Mutations in a minibinder against a four-helix bundle protein

The helical site on this four-helix bundle protein was largely polar, with lysines, acidic residues, amides and hydroxyl groups surrounding a few valines and leucines. A binder had to cover this surface while compensating for the water it displaced from those polar groups. All structures and binding effects described here were predicted computationally, and none should be taken as an experimental finding.

Target sequence: MKSFRDLNIWKNAIKLVKLIYEITQTFPNSEIYGLTSQIRRAAVSVPSNIAEGHIRRHTAEFKQFLFIALGSLAELETQITISNELGYVNKDSKETVIQTIVVLSKQIRSLISKLTPNPQPLTPKI

Starting binder sequence: GLSLDEKVEKMMKKFKKAANKVIEEFKEKGEDLSDKDVKFRLILILFRIFMSLLSDVMDELEEEYGDDEDELDDLFDELQDKADEKFSDFLDKI

The 94-residue minibinder met the target with its second and third helices. The second ran from target Glu22 and Asp92 toward Val103 and Lys106, while the third reached Asn8, Asn12, Lys15 and the stretch from Lys106 to Lys114. In each trial, a script mutated the running best, and the variant was compared with that design.

In trial 1, the variant with tryptophan in place of Phe76 was predicted to bind the target far worse. In the binder's third helix, Phe76 had rested against target Lys106 and Ser110. Tryptophan kept these contacts and reached Gln107, but binder Ser55 lost its backbone hydrogen bond to Lys106, and binder Glu69 left target Ser113. The larger ring may have disturbed the fit around it.

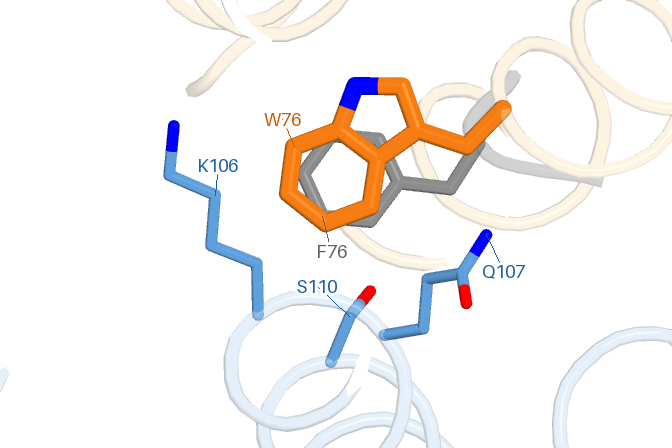
Tryptophan in place of binder Phe76 near target Lys106, Gln107 and Ser110, with the old side chain gray, the new one orange and target residues blue. In every panel, a dashed line is a polar contact in that particular model; the description keeps to bonds found in a majority of the models.

In trial 2, with arginine in place of Asp74, the computed affinity held steady. This third-helix aspartate had formed a salt bridge with target Lys114, whereas arginine found no lasting partner. Binder Met58 meanwhile gained contact with target Gln107. Tolerance of a charge reversal suggested that the bridge contributed little. The starting design remained the running best.

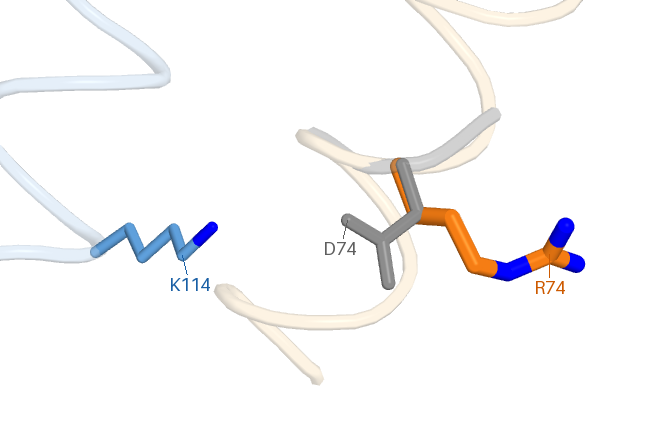
Arginine in place of binder Asp74, with target Lys114.

In trial 3, predicted affinity following the introduction of alanine in place of Leu54 turned out essentially unchanged. The leucine, in the second helix, had touched target Val103. Alanine did not, and binder Met51 also lost contact with target Thr100. Leu54 was probably dispensable because other binder side chains also covered Val103, but it was retained.

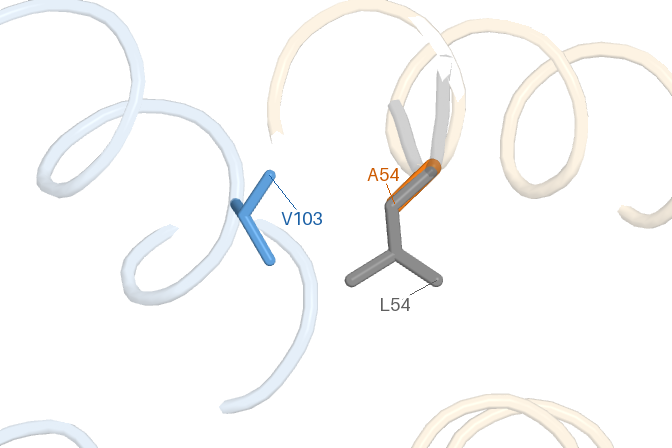
Alanine in place of binder Leu54, with target Val103.

In trial 4, with valine in place of Met58, the binder appeared in the model to bind much less tightly. Methionine had extended from the second helix across target Val103 and Lys106. The variant could not be placed reliably on the target, so its contacts were unknown. Valine is short, branched near the backbone and less suited to helices, and it may have been unable to fill the same space.

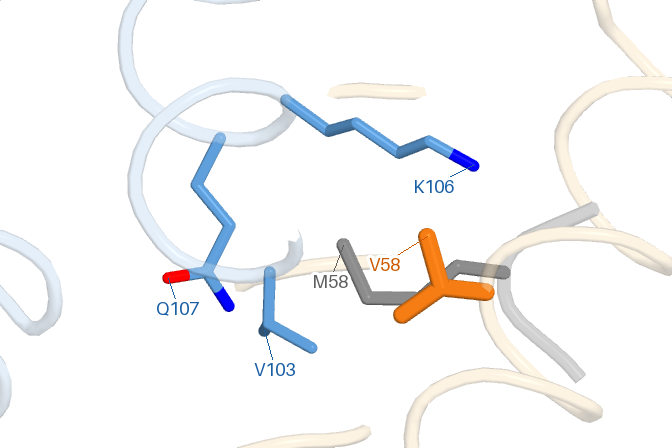
Valine in place of binder Met58, with target Val103, Lys106 and Gln107.

In trial 5, the variant with phenylalanine in place of Asp73 was predicted to bind better and became the running best. From the third helix, aspartate had touched target Ser110, Leu111 and Lys114, with a hydrogen bond to the Leu111 backbone and a salt bridge to Lys114. Phenylalanine lay against the same residues without those polar bonds. Binder Phe76 gained contact with target Gln107, while binder Ser55 stopped hydrogen bonding to Lys106. An aromatic ring probably suited the leucine and the hydrocarbon stem of Lys114 better than a carboxylate, which is costly to strip of water.

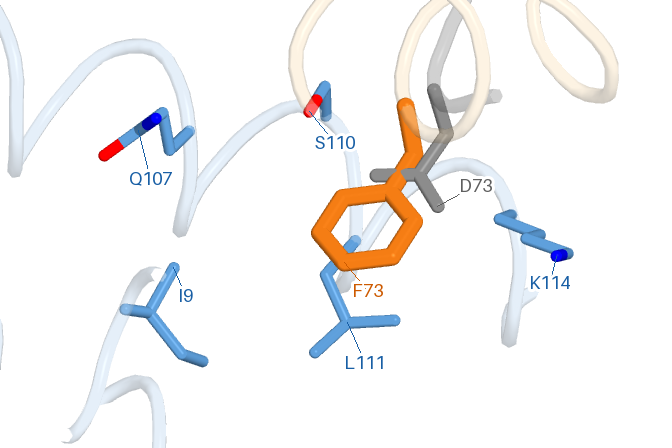
Phenylalanine in place of binder Asp73, with target Ile9, Gln107, Ser110, Leu111 and Lys114.

In trial 6, with proline in place of Leu44 and isoleucine in place of Asp59, the computed affinity declined. Both positions lay in the second helix. Leu44 had contacted target Ser93 and Thr96, by this stage also making a backbone hydrogen bond to Thr96, whereas proline held no stable contact. Ile59 only grazed target Lys106, where aspartate had formed a salt bridge. Binder Phe40 and Met51 also lost target Glu22 and Gln99, respectively. Helix distortion by proline and loss of the charge pair were both plausible causes.

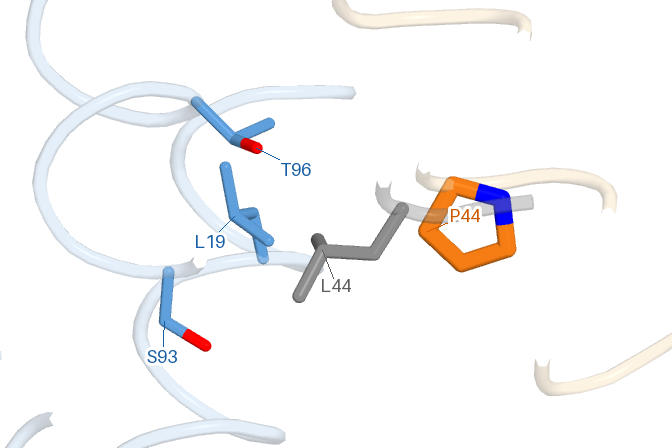
Proline in place of binder Leu44, with target Leu19, Ser93 and Thr96.

In trial 7, predicted affinity with alanine in place of Ser55 turned out about the same, and serine was kept. Either residue only brushed target Gln99, Val102, Val103 and Lys106. Elsewhere, binder Glu69 left target Ser113, and binder Asp77 lost its backbone hydrogen bond to target Asn8. The serine hydroxyl had no bond to Lys106 in this running best, which may explain why its removal mattered little.

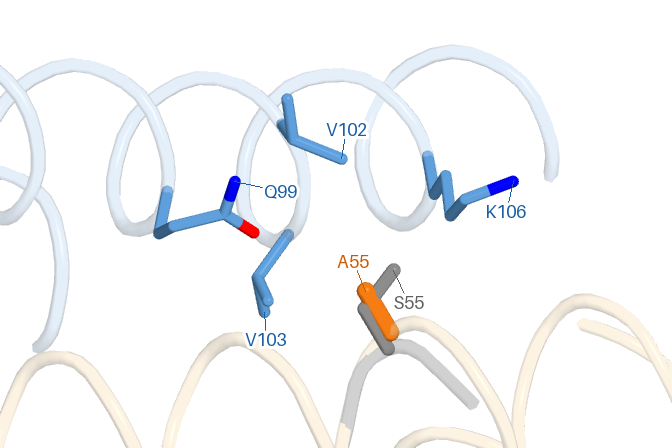
Alanine in place of binder Ser55, with target Gln99, Val102, Val103 and Lys106.

In trial 8, with lysine in place of Met58, the modelled binder appeared to hold the target far less tightly. As with valine, no dependable binding arrangement emerged. Lysine has ample length, but it would have brought a positive charge to where methionine met target Val103 and Lys106. Together, these trials suggested that the position needed both reach and nonpolar character.

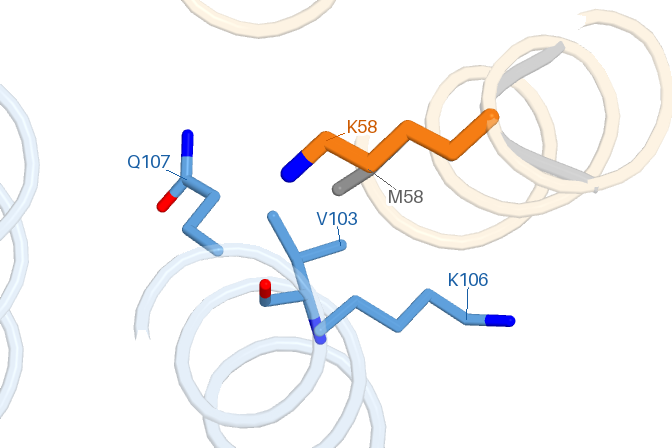
Lysine in place of binder Met58, with the variant overlaid on the earlier design's pose near target Val103, Lys106 and Gln107.

In trial 9, the variant with methionine in place of Phe40 and tyrosine in place of Asp59 was predicted to bind worse. Phe40 had leaned on target Glu22, and Asp59 had paired with target Lys106, but neither replacement engaged the target consistently. Binder Leu44 also lost its Ser93 contact and its backbone hydrogen bond to Thr96. As in trial 6, the decline accompanied removal of Asp59, although the second mutation again prevented attribution.

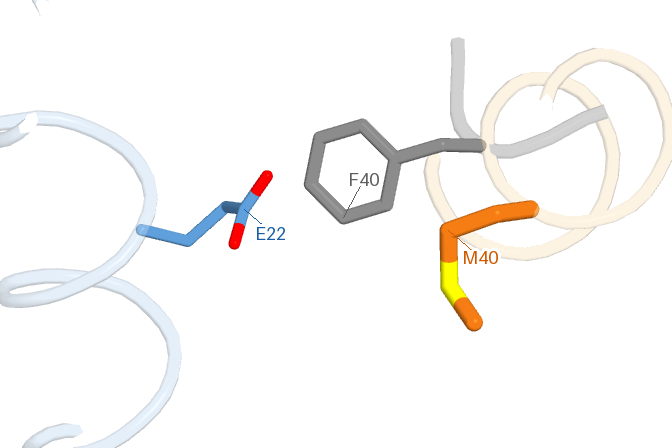
Methionine in place of binder Phe40, with target Glu22.

In trial 10, with lysine in place of Phe47, the computed affinity improved, and the mutation joined Phe73 in the running best. Both side chains reached from the second helix to target Thr96, and binder Ser55 regained a hydrogen bond to target Lys106. Lysine can lay its hydrocarbon stem against threonine while keeping its charge in water, which may have suited this polar area. It formed no salt bridge with the target, however, and the contacts did not fully explain the gain.

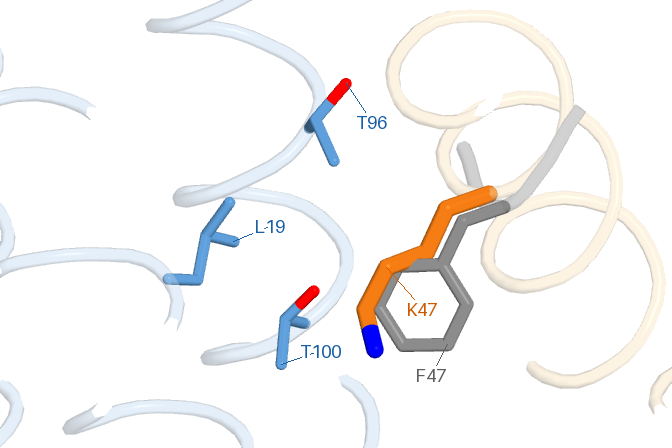
Lysine in place of binder Phe47, with target Leu19, Thr96 and Thr100.

In trial 11, predicted affinity with asparagine in place of Met51 and tyrosine in place of Met58 turned out much lower. Met51 had covered target Gln99, Thr100 and Val103. Asparagine still touched Gln99 and Val103 and hydrogen bonded to Thr100, while Tyr58 met Val103, Lys106 and Gln107. However, binder Gln80 lost its hydrogen bonds to target Asn12 and Gln107, though it lay against the latter, and Ser55 lost its bond to Lys106. Poorer nonpolar coverage by asparagine, crowding by tyrosine, or both could have been responsible.

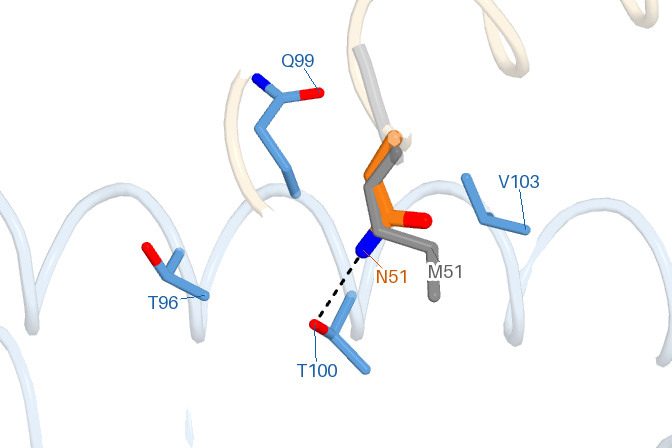
Asparagine in place of binder Met51, with target Thr96, Gln99, Thr100 and Val103.

In trial 12, with threonine in place of Ile45 and leucine in place of Phe73, the binder appeared by prediction to bind less tightly. Ile45, in the second helix, had rested against target Asp92, which threonine scarcely reached. Leu73 kept target Leu111 and Lys114 but lost Ser110. The hydrogen bond from binder Ser55 to Lys106 and the salt bridge from binder Asp74 to Lys114 also disappeared. Both replacements were smaller, so reduced coverage at either position may have contributed.

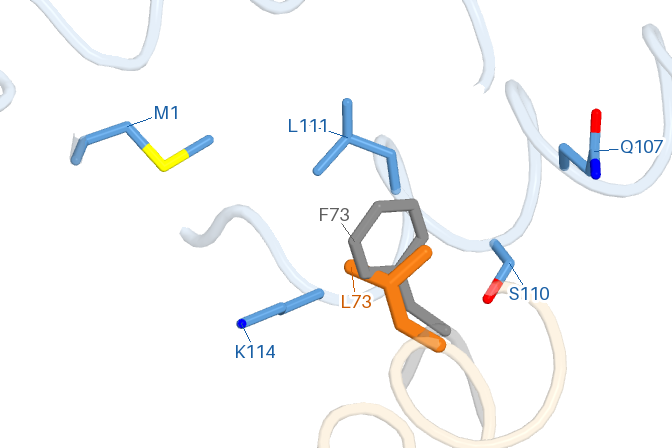
Leucine in place of binder Phe73, with target Met1, Gln107, Ser110, Leu111 and Lys114.

In trial 13, the variant with tryptophan in place of Phe76, now alongside Lys47 and Phe73, was predicted to bind worse. Phenylalanine had contacted target Lys106, Gln107 and Ser110, and tryptophan lost Gln107. Because it had gained that contact in trial 1, ring size or shape seemed a likelier cause than any single contact.

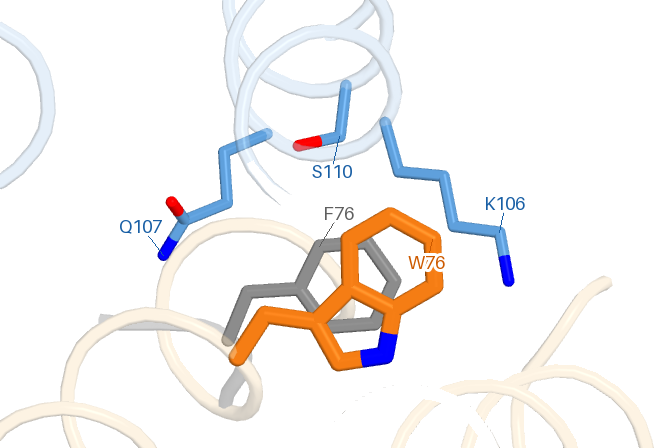
Tryptophan in place of binder Phe76, with target Lys106, Gln107 and Ser110.

In trial 14, with asparagine in place of Asp77, the computed affinity held roughly steady, and the running best stood. This third-helix aspartate had hydrogen bonded to target Asn8 through its side chain and backbone. Asparagine kept only the side-chain bond, suggesting that a neutral amide could serve as well as a carboxylate here.

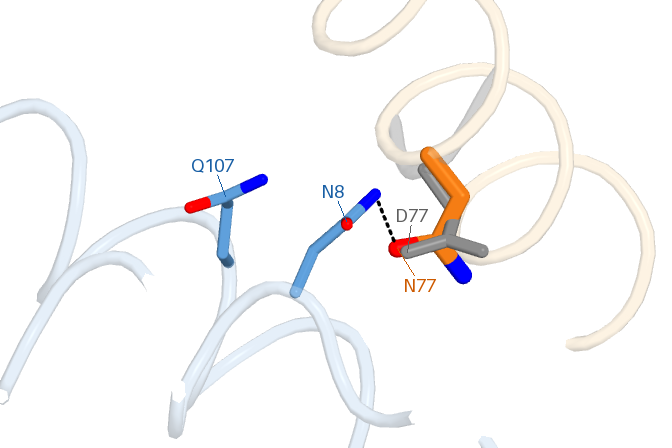
Asparagine in place of binder Asp77, with target Asn8 and Gln107.

In trial 15, predicted affinity with serine in place of Leu44 and methionine in place of Asp81 turned out far lower. Serine preserved the backbone hydrogen bond to target Thr96 but not leucine's packing against Ser93 and Thr96. In the third helix, Met81 touched target Asn8 without aspartate's hydrogen bond. Binder Glu62 gained a salt bridge to Lys106, while Ser55 lost its bond to that lysine and Asp77 its backbone bond to Asn8. Lost bulk at position 44 and lost hydrogen bonding at 81 could each have mattered.

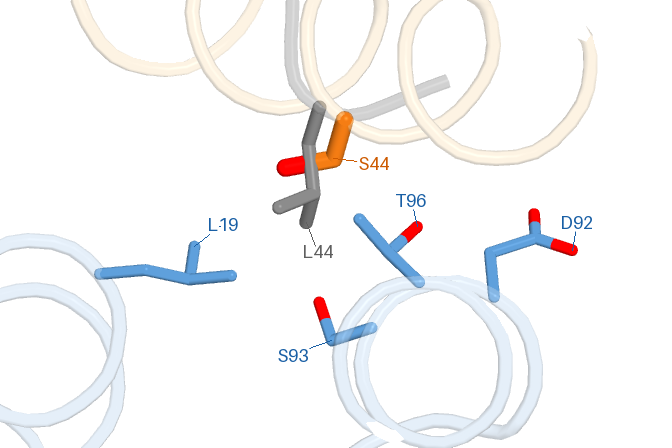
Serine in place of binder Leu44, with target Leu19, Asp92, Ser93 and Thr96.

In trial 16, with isoleucine in place of Leu44 and proline in place of Glu69, the modelled binder appeared to bind more tightly, and both mutations were carried forward. Isoleucine kept the backbone hydrogen bond to target Thr96 but shifted its packing from Ser93 and Thr96 to Asp92. Proline touched target Ser113, as glutamate had, and binder Asp70 gained a salt bridge to target Lys114. Proline is often tolerated near the start of a helix, as here in the third, but the contributions of the two mutations could not be separated.

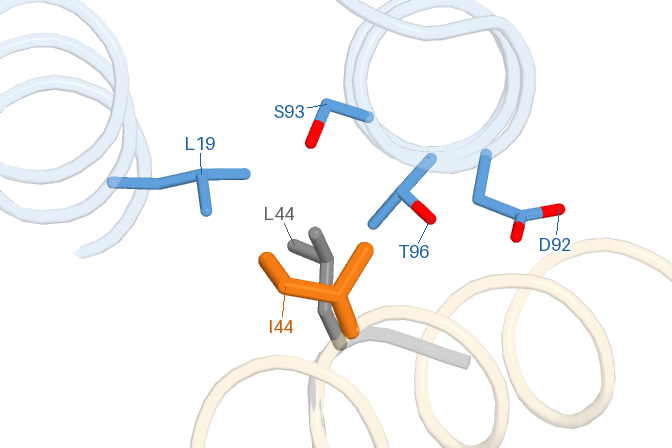
Isoleucine in place of binder Leu44, with target Leu19, Asp92, Ser93 and Thr96.

In trial 17, the variant with tryptophan in place of Phe76 was again predicted to bind worse. Both rings contacted target Lys106 and Ser110, but binder Met58 lost its contact with target Gln107. A decline in each background tested supported the inference that this space accommodated phenylalanine better than the bulkier indole.

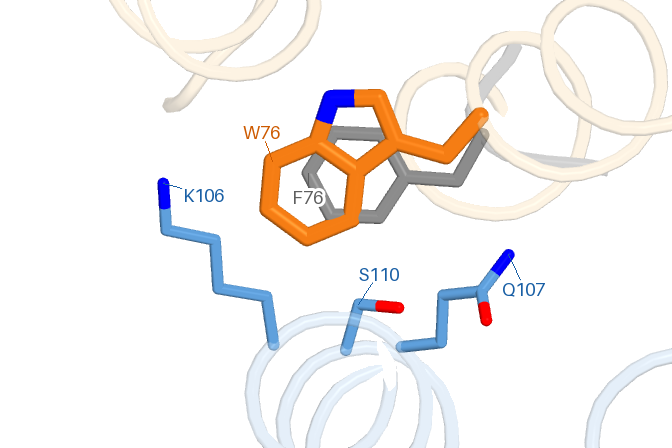
Tryptophan in place of binder Phe76, shown with target Lys106, Gln107 and Ser110.

In trial 18, with serine in place of Pro69, the computed affinity held about steady, and proline stayed. Serine made only glancing contact with target Ser113, although the backbone of binder Asp68 now hydrogen bonded to it. Binder Glu62 paired with Lys106 and Phe76 reached Gln107, while the bonds from Ser55 to Lys106 and from Asp70 to Lys114 were lost. Proline itself thus seemed unnecessary for the gain in trial 16, which may have come from Ile44, removal of Glu69, or both.

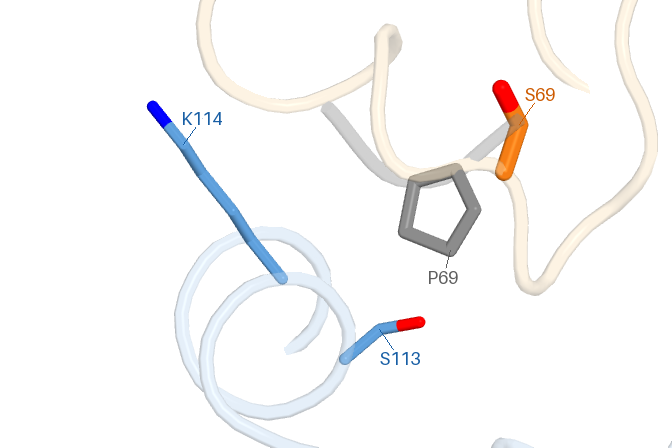
Serine in place of binder Pro69, with target Ser113 and Lys114.

The best design overall came from trial 16 and differed from the start by Ile44, Lys47, Pro69 and Phe73. It was predicted to bind far better than the starting design, with a confidently modelled interface.

Final binder sequence: GLSLDEKVEKMMKKFKKAANKVIEEFKEKGEDLSDKDVKFRLIIILKRIFMSLLSDVMDELEEEYGDDPDELFDLFDELQDKADEKFSDFLDKI

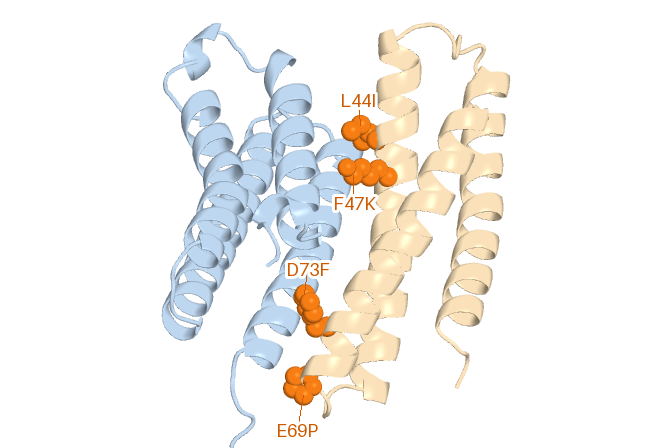
The final complex, with the target pale blue, the binder pale orange and side chains that differ from the start as orange spheres.

Overall, the predictions favored closely fitting nonpolar side chains along the target surface from Val103 to Lys114. The clearest preferences were for long, flexible methionine at binder position 58 against Val103 and Lys106, phenylalanine at 76 against Lys106 and Ser110, and phenylalanine at 73 against Ser110, Leu111 and Lys114. Near target Thr96, lysine was preferred to phenylalanine at 47. Paired mutations gave weaker support for bulky aliphatic residues at 44 and 45 near Asp92, Phe40 against Glu22, Met51 over Val103, and aspartates at 59 and 81 facing Lys106 and Asn8. Binder Gln80 and Asp84 completed the polar contacts with target Asn12, Gln107 and Lys15 but were never varied.

Positions 54, 55, 69, 74 and 77 tolerated the single mutations tried, and a salt bridge to Lys114 was no guarantee of tighter predicted binding. The predictions argued against valine or lysine at 58 and tryptophan at 76. Less directly, they disfavored proline or serine at 44, loss of the charge at 59, and replacement of both interface methionines with polar residues.